Stepwise mutation of a minibinder against a bacterial response regulator

The target was a bacterial two-component system response regulator.

Target sequence: MPKILLVEDDEDSYDMLMGRIEHKGYEVDLATTGEESLDMVGEANYDLILMDIRLPGFDGYEATDRIRERSDGDRYVPIIAITAYALEEDREKALAAGCDDYHAKPVHFSKLIEQMETLLGEEKAAPGQKAERE

Starting binder sequence: PREIIRRIERAAAYARRQAEQYIERIEYHARYLGRSPRELFRMARDYIEEARNQIEWIEYLARQL

The predicted pose of the binder on its target:
């Protein structure tokens, strides 16, 4: 079962997203600050990270950058940036920070799930077969 | 059941805020980015689809009562 880290500080948003994502069959952990996200990535292995860019403290671009620094030599974890702005420069900033995709607010849940499944599917296809164990 | 009702209330609040943001986004694309009518219709269709999904999620929560 894929394990997702959701980094989001707004309760209405994370309550809605966590519930809907869990209903799709994922495990979801929550970090409400960039610093918490770094701690959690250091303590557990996630299959994908949903990173809200606007966070208390340092923003999600900084959190992404630091996650990329820490995961040097470990398995690569896809990161989707969730951003309030849908401008081309926002997309460019997300990709430059090390995000694999971006999703503009307001969140379109079906499209977000498709983005997640694409990145999770690439992981399944790219690193070779999972062990033939249940 | 009390927690389910709270989740429904939060889902409704979220849906209201998202509708407001979506309207602002459509207006911005129409006024400032010069998007074609076809692009604007596509954005509206995406919002309607998401609104339906939000209603379905609320219905799912209500069935847990």
């Amino acid at each position: 079962m894929p394990k997702i880290l959701l980094v989001e500080d707004d309760e209405d948003s994370y309550d809605m997203l966590m519930g809907r994502i869990e209903h799709k069959g994922y495990e979801v952990d929550l970090a409400t600050t960039g610093e918490e996200s770094l701690d959690m990535v250091g303590e557990a292995n996630y299959d994908l990270i949903l990173m809200d860019i606007r966070l208390p403290g340092f923003d999600g671009y900084e959190a992404t950058d630091r996650i990329r620094e820490r995961s040097d030599g470990d398995r690569y974890v896809p990161i989707i940036a969730i951003t309030a702005y849908a401008l081309e420069e926002d997309r460019e900033k997300a990709l430059a920070a090390g995000c694999d995709d971006y999703h503009a607010k307001p969140v379109h849940f079906s499209k977000l799930i498709e983005q997640m499944e694409t990145l999770l599917g690439e992981e399944k296809a790219a690193p070779g077969q999972k062990a033939e164990r249940e | 059941p009390r927690e389910i009702i709270r989740r429904i209330e939060r889902a409704a609040a979220y849906a209201r805020r998202q509708a407001e943001q979506y309207i602002e986004r459509i207006e911005y694309h129409a006024r400032y980015l010069g998007r074609s009518p076809r692009e604007l219709f596509r954005m509206a269709r995406d919002y309607i689809e998401e609104a339906r999904n939000q209603i379905e999620w609320i219905e799912y929560l209500a069935r847990q009562l």

All structures and effects on binding described here came from computed models of the complex, and none was measured.

The first step, R31Y, left predicted binding about the same. R31, in helix 1 of the binder, had made no stable contact with the target, and the tyrosine variant could not be placed reliably. The starting design was retained.

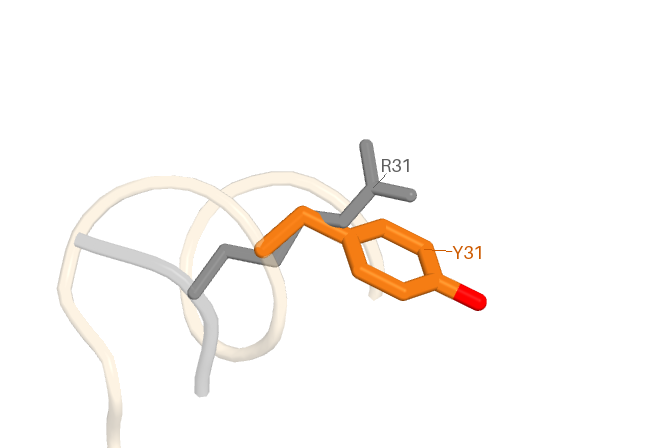
R31Y, with the old side chain in gray and the new one in orange; target residues, blue in other close-ups, are too distant to be drawn. These views use one predicted model apiece and draw its polar contacts as dashes; the discussion ignores those that don't recur across predictions.

The second step, Y22W + R25K + N53E, came out ahead in the prediction. In binder helix 1, W22 rested against target P106 as the tyrosine had, and position 25 stayed at the fringe of the interface. In helix 2, E53 kept the hydrogen bond to target S110 and added a salt bridge to target R20. Binder D46 lost its backbone hydrogen bond to target H108, and binder E50 its packing against target F109. The larger ring or the new charge pair may have helped, but neither was isolated. All three mutations were carried forward.

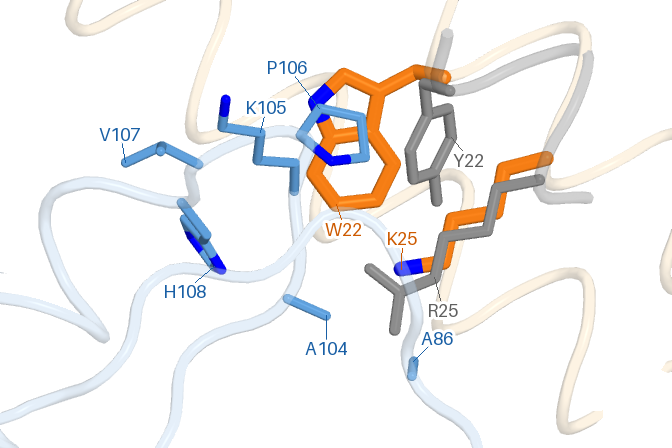
Y22W + R25K, with target A86, A104, K105, P106, V107 and H108.

R10K + Q54E + Y60T performed on a par with the best design so far in silico and was not kept. In helix 1, binder R10 had lain against target E11 and D12 and formed salt bridges with E11 and D15, whereas lysine retained only the bridge to E11. In helix 2, E54 still met target M16, but T60 scarcely reached target H23, which Y60 had rested against. Binder Y14 also lost its packing with target D12. The contacts did not explain why these losses were tolerated.

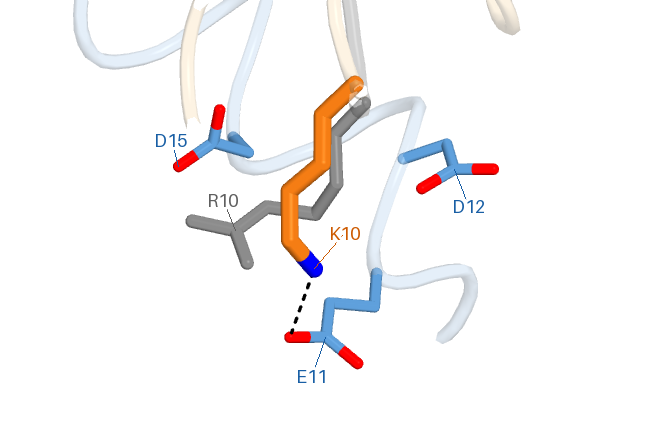
R10K, with target E11, D12 and D15.

The reversion K25R made no appreciable difference to predicted binding. The binder's lysine had only grazed target K105 and P106, while arginine settled against Y85 in a target loop. This peripheral contact appeared to add little, and K25 was retained.

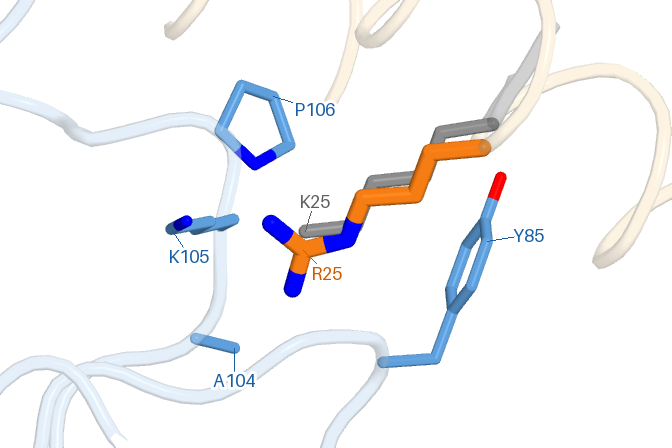
K25R, with target Y85, A104, K105 and P106.

In the fifth step, E53Y was predicted to diminish binding. The mutation removed the binder carboxylate that had paired with target R20 and hydrogen-bonded to target S110. The variant's placement was uncertain, so the loss of these interactions could not be distinguished from a poor fit of the ring. It was discarded.

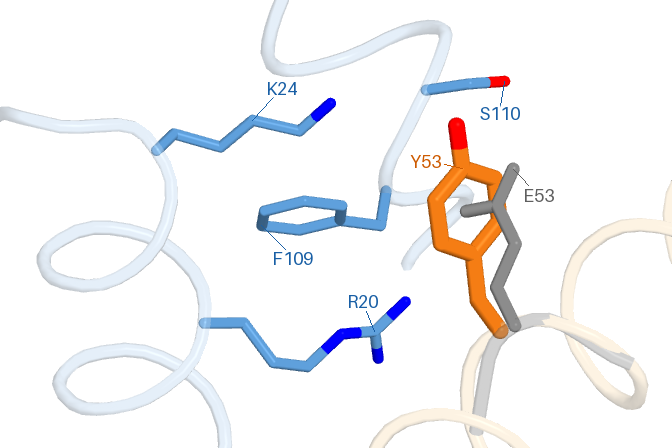
E53Y, with target R20, K24, F109 and S110.

E53F came out behind the best design so far in the prediction and was also discarded. Phenylalanine offered neither a charge for target R20 nor a hydrogen-bonding group for target S110, and again no dependable binding geometry emerged. An aromatic ring seemed unsuited to this polar site, with or without a hydroxyl.

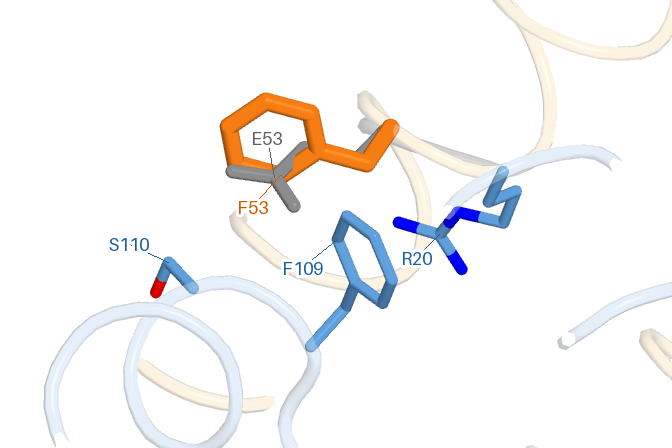
E53F, with target R20, F109 and S110.

R17Y + K25L + W57R underperformed by a wide margin in silico. Binder R17 had formed salt bridges with target D10 and D12, K25 had been marginal, and W57 had lain along a target helix across M16, G19, R20 and H23. The new contacts could not be modelled with confidence. Removing a positive charge from the acidic patch and replacing the broad indole with a positive charge near target R20 were both plausible causes, but their effects could not be separated. None of the mutations was kept.

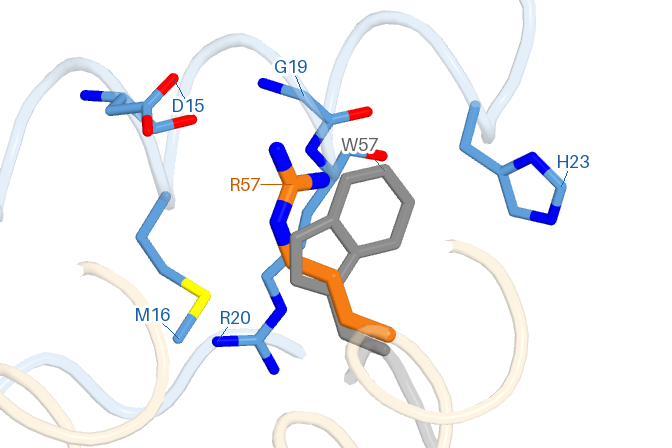
W57R, with the variant laid onto the earlier design's pose beside target D15, M16, G19, R20 and H23.

The eighth step, Q18N, was predicted to boost binding. In binder helix 1, Q18 had pressed against target P106 and hydrogen-bonded to the backbone of target V107. The shorter asparagine only brushed these residues, but binder K25 now packed against P106. A smaller side chain may have let the helix sit more comfortably against the target loop, outweighing the lost hydrogen bond. The variant became the best design so far.

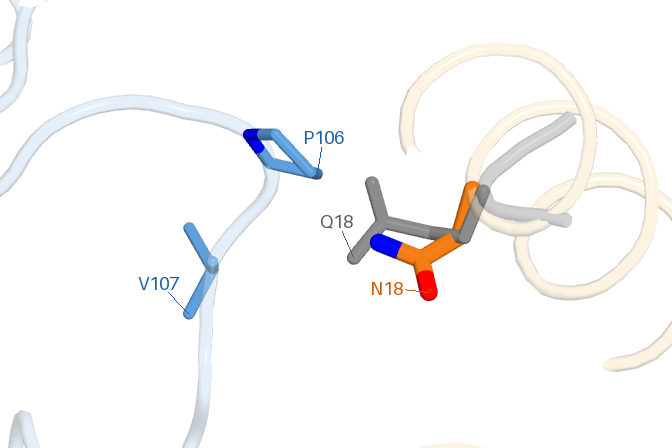
Q18N, with target P106 and V107.

With Q21L + K25R + W57E, the design came out far behind in the prediction, and the mutations were dropped. Binder Q21 and K25 had both contacted target P106, and W57 had covered the target helix from M16 to H23. No reliable arrangement was found for the variant. K25R alone had been neutral in an earlier background, and this was a second large setback involving W57. Loss of the tryptophan was therefore a likely cause, although a contribution from the other mutations could not be excluded.

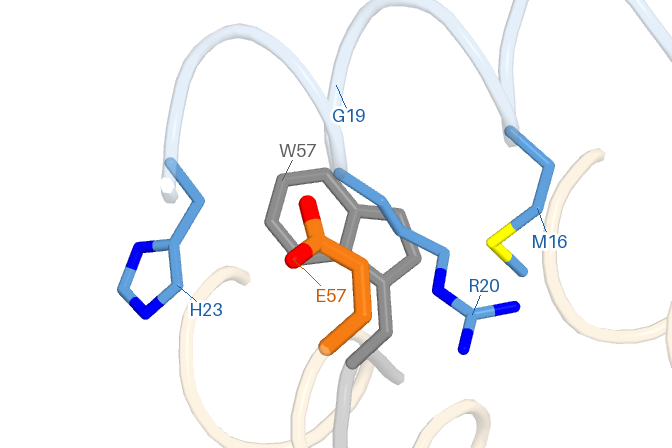
W57E, with target M16, G19, R20 and H23.

A13R outperformed the best design so far in silico and was carried forward. The alanine in binder helix 1 had hardly reached target D12, whereas arginine lay against it and formed a salt bridge. Binder R17, one helical turn away, gave up its own bridge to D12. The benefit may thus have come from a better-placed charge pair with added packing.

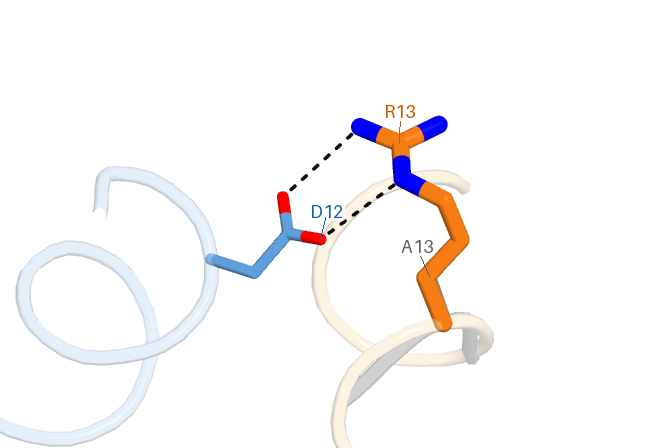
A13R, with target D12.

In the eleventh step, E53L came out level in the prediction and was not adopted. The binder lost the salt bridge from E53 to target R20, and leucine made only glancing contact with target R20 and S110. That bridge therefore appeared dispensable, suggesting that the aromatic substitutions had suffered from their bulk or shape more than from the missing charge.

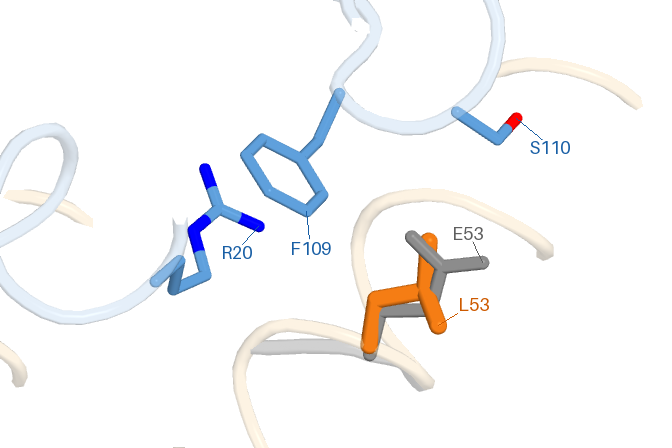
E53L, with target R20, F109 and S110.

R13M + Q21N + E53D was predicted to diminish binding. Binder M13 lacked the arginine's salt bridge and close packing with target D12, and binder R10 also lost its packing there. On the binder, N21 still met target P106, while the shorter D53 no longer formed a salt bridge with target R20. Given the tolerance for E53L, the losses around D12 seemed the likelier cause, though this step did not isolate them. The combination was set aside.

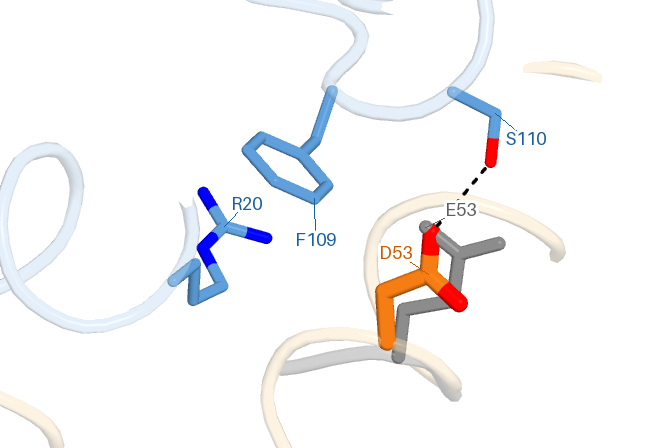
E53D, with target R20, F109 and S110.

E50Q fell far behind the best design so far in the prediction and was not kept. In binder helix 2, E50 had formed a salt bridge with target R20, lain against H108 and accepted a hydrogen bond from the backbone of F109. Glutamine instead hydrogen-bonded to the backbone of target P106 and lay along P106, V107 and H108. Elsewhere, binder N18 gained packing with target P106 as binder K25 lost it, and binder E24 and E53 gained hydrogen bonds to target Y85 and S110, respectively. These additions did not compensate, which suggested that the site depended on a carboxylate able to engage the arginine and the backbone amide together.

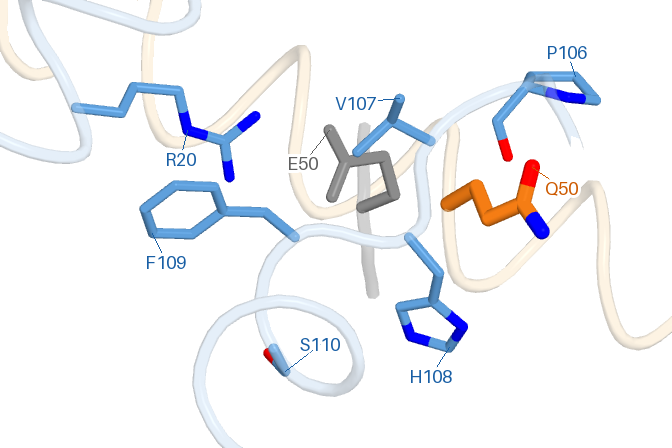
E50Q, with target R20, P106, V107, H108, F109 and S110.

The fourteenth step repeated E53Y in the updated background, where it underperformed in silico. This time the binder's tyrosine could be placed, resting against target S110 with no salt bridge to target R20. Since leucine had lost the same bridge without penalty, the result again pointed to a poor fit for the ring. E53 was retained.

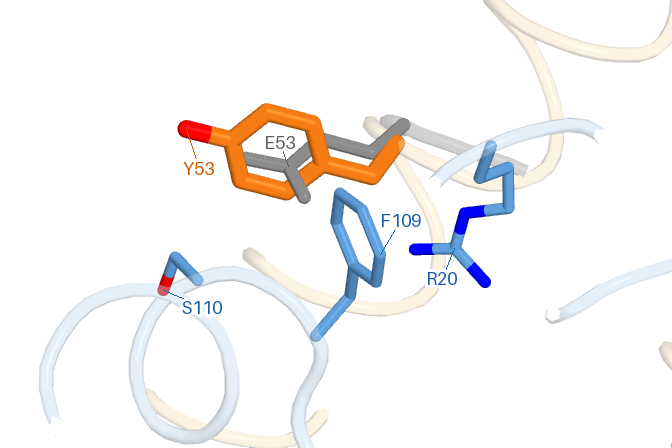
E53Y, with target R20, F109 and S110.

R13L was predicted to diminish binding and was discarded. Leucine only skimmed target D12 and could not form a salt bridge, and binder R10 again lost its packing against that residue. Together with the gain from A13R, this single mutation suggested that binder position 13 needed a long, positively charged side chain, for which hydrophobic bulk was no substitute.

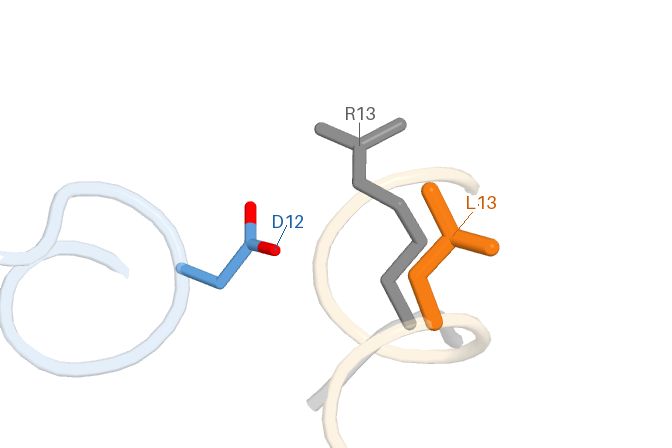
R13L, with target D12.

N18S came out ahead of the best design so far in the prediction and was carried forward. Serine made only faint contact with target P106, where asparagine had brushed both P106 and V107. The gains lay elsewhere: binder R7 packed against target D15, and binder E49 hydrogen-bonded to target S110. As with Q18N, reducing the side chain at position 18 may have allowed other parts of the binder to seat better.

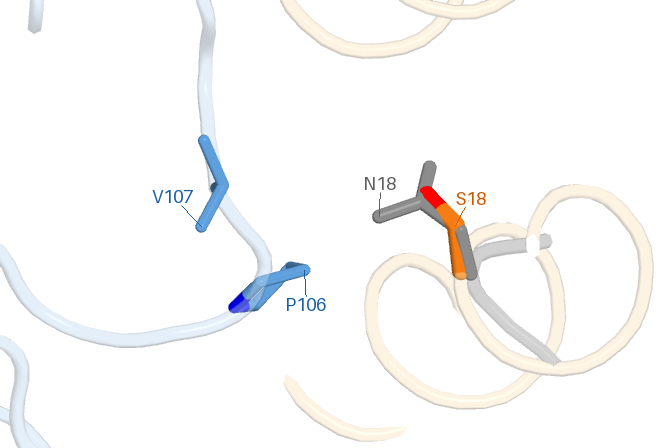
N18S, with target P106 and V107.

P1N left predicted binding essentially unchanged and was not adopted. Neither proline nor asparagine at the binder's N-terminus made any persistent contact with the target.

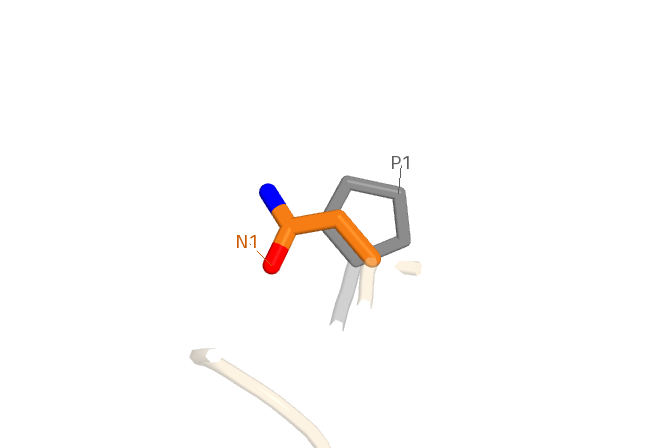
P1N, with no target residue near enough to be drawn.

The best design overall was the one obtained in the sixteenth step, carrying A13R + Q18S + Y22W + R25K + N53E relative to the start. It far outperformed the starting design in silico, and its interface was predicted with confidence.

Final binder sequence: PREIIRRIERAARYARRSAEQWIEKIEYHARYLGRSPRELFRMARDYIEEAREQIEWIEYLARQL

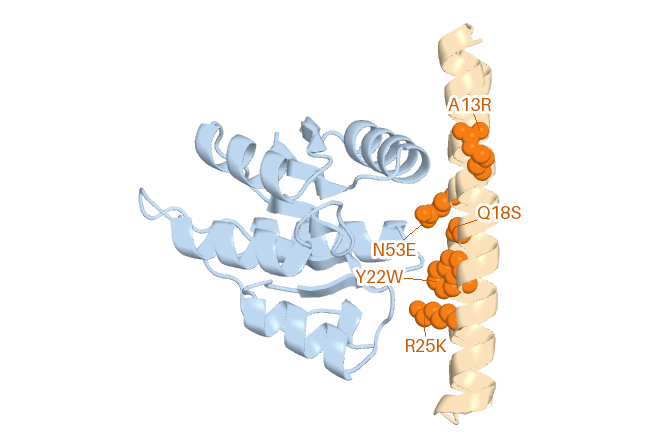
The whole final complex, with the target in pale blue, the binder in pale orange and the side chains that differ from the start as orange spheres.

Taken together, the predictions favored a binder that met the target's acidic patch of D10, E11, D12 and D15 with long, positively charged side chains. Binder R7, R10, R13 and R17 filled this role, with the most direct evidence for R13. They also favored glutamate at binder position 50, engaging target R20 and the backbone of F109. Aromatic residues covered the target helix, with binder Y14 against target D12, S13 and M16, and binder W57 across target M16, G19, R20 and H23, although Y14 was never varied and W57 was replaced only in combinations. Facing the target loop around P106, a small residue such as serine was preferred at binder position 18, while binder Q21, W22 and K25 supplied the packing.

The predictions disfavored neutralizing binder E50, a hydrophobic residue at position 13, an aromatic ring at position 53, and combinations that put a charged residue in place of W57. The substitutions tried at binder positions 1, 10, 31, 54 and 60 were tolerated without benefit, as were arginine at 25 and leucine at 53. Well-placed charges and room for the target loop appeared to matter more to predicted binding than simply adding contacts.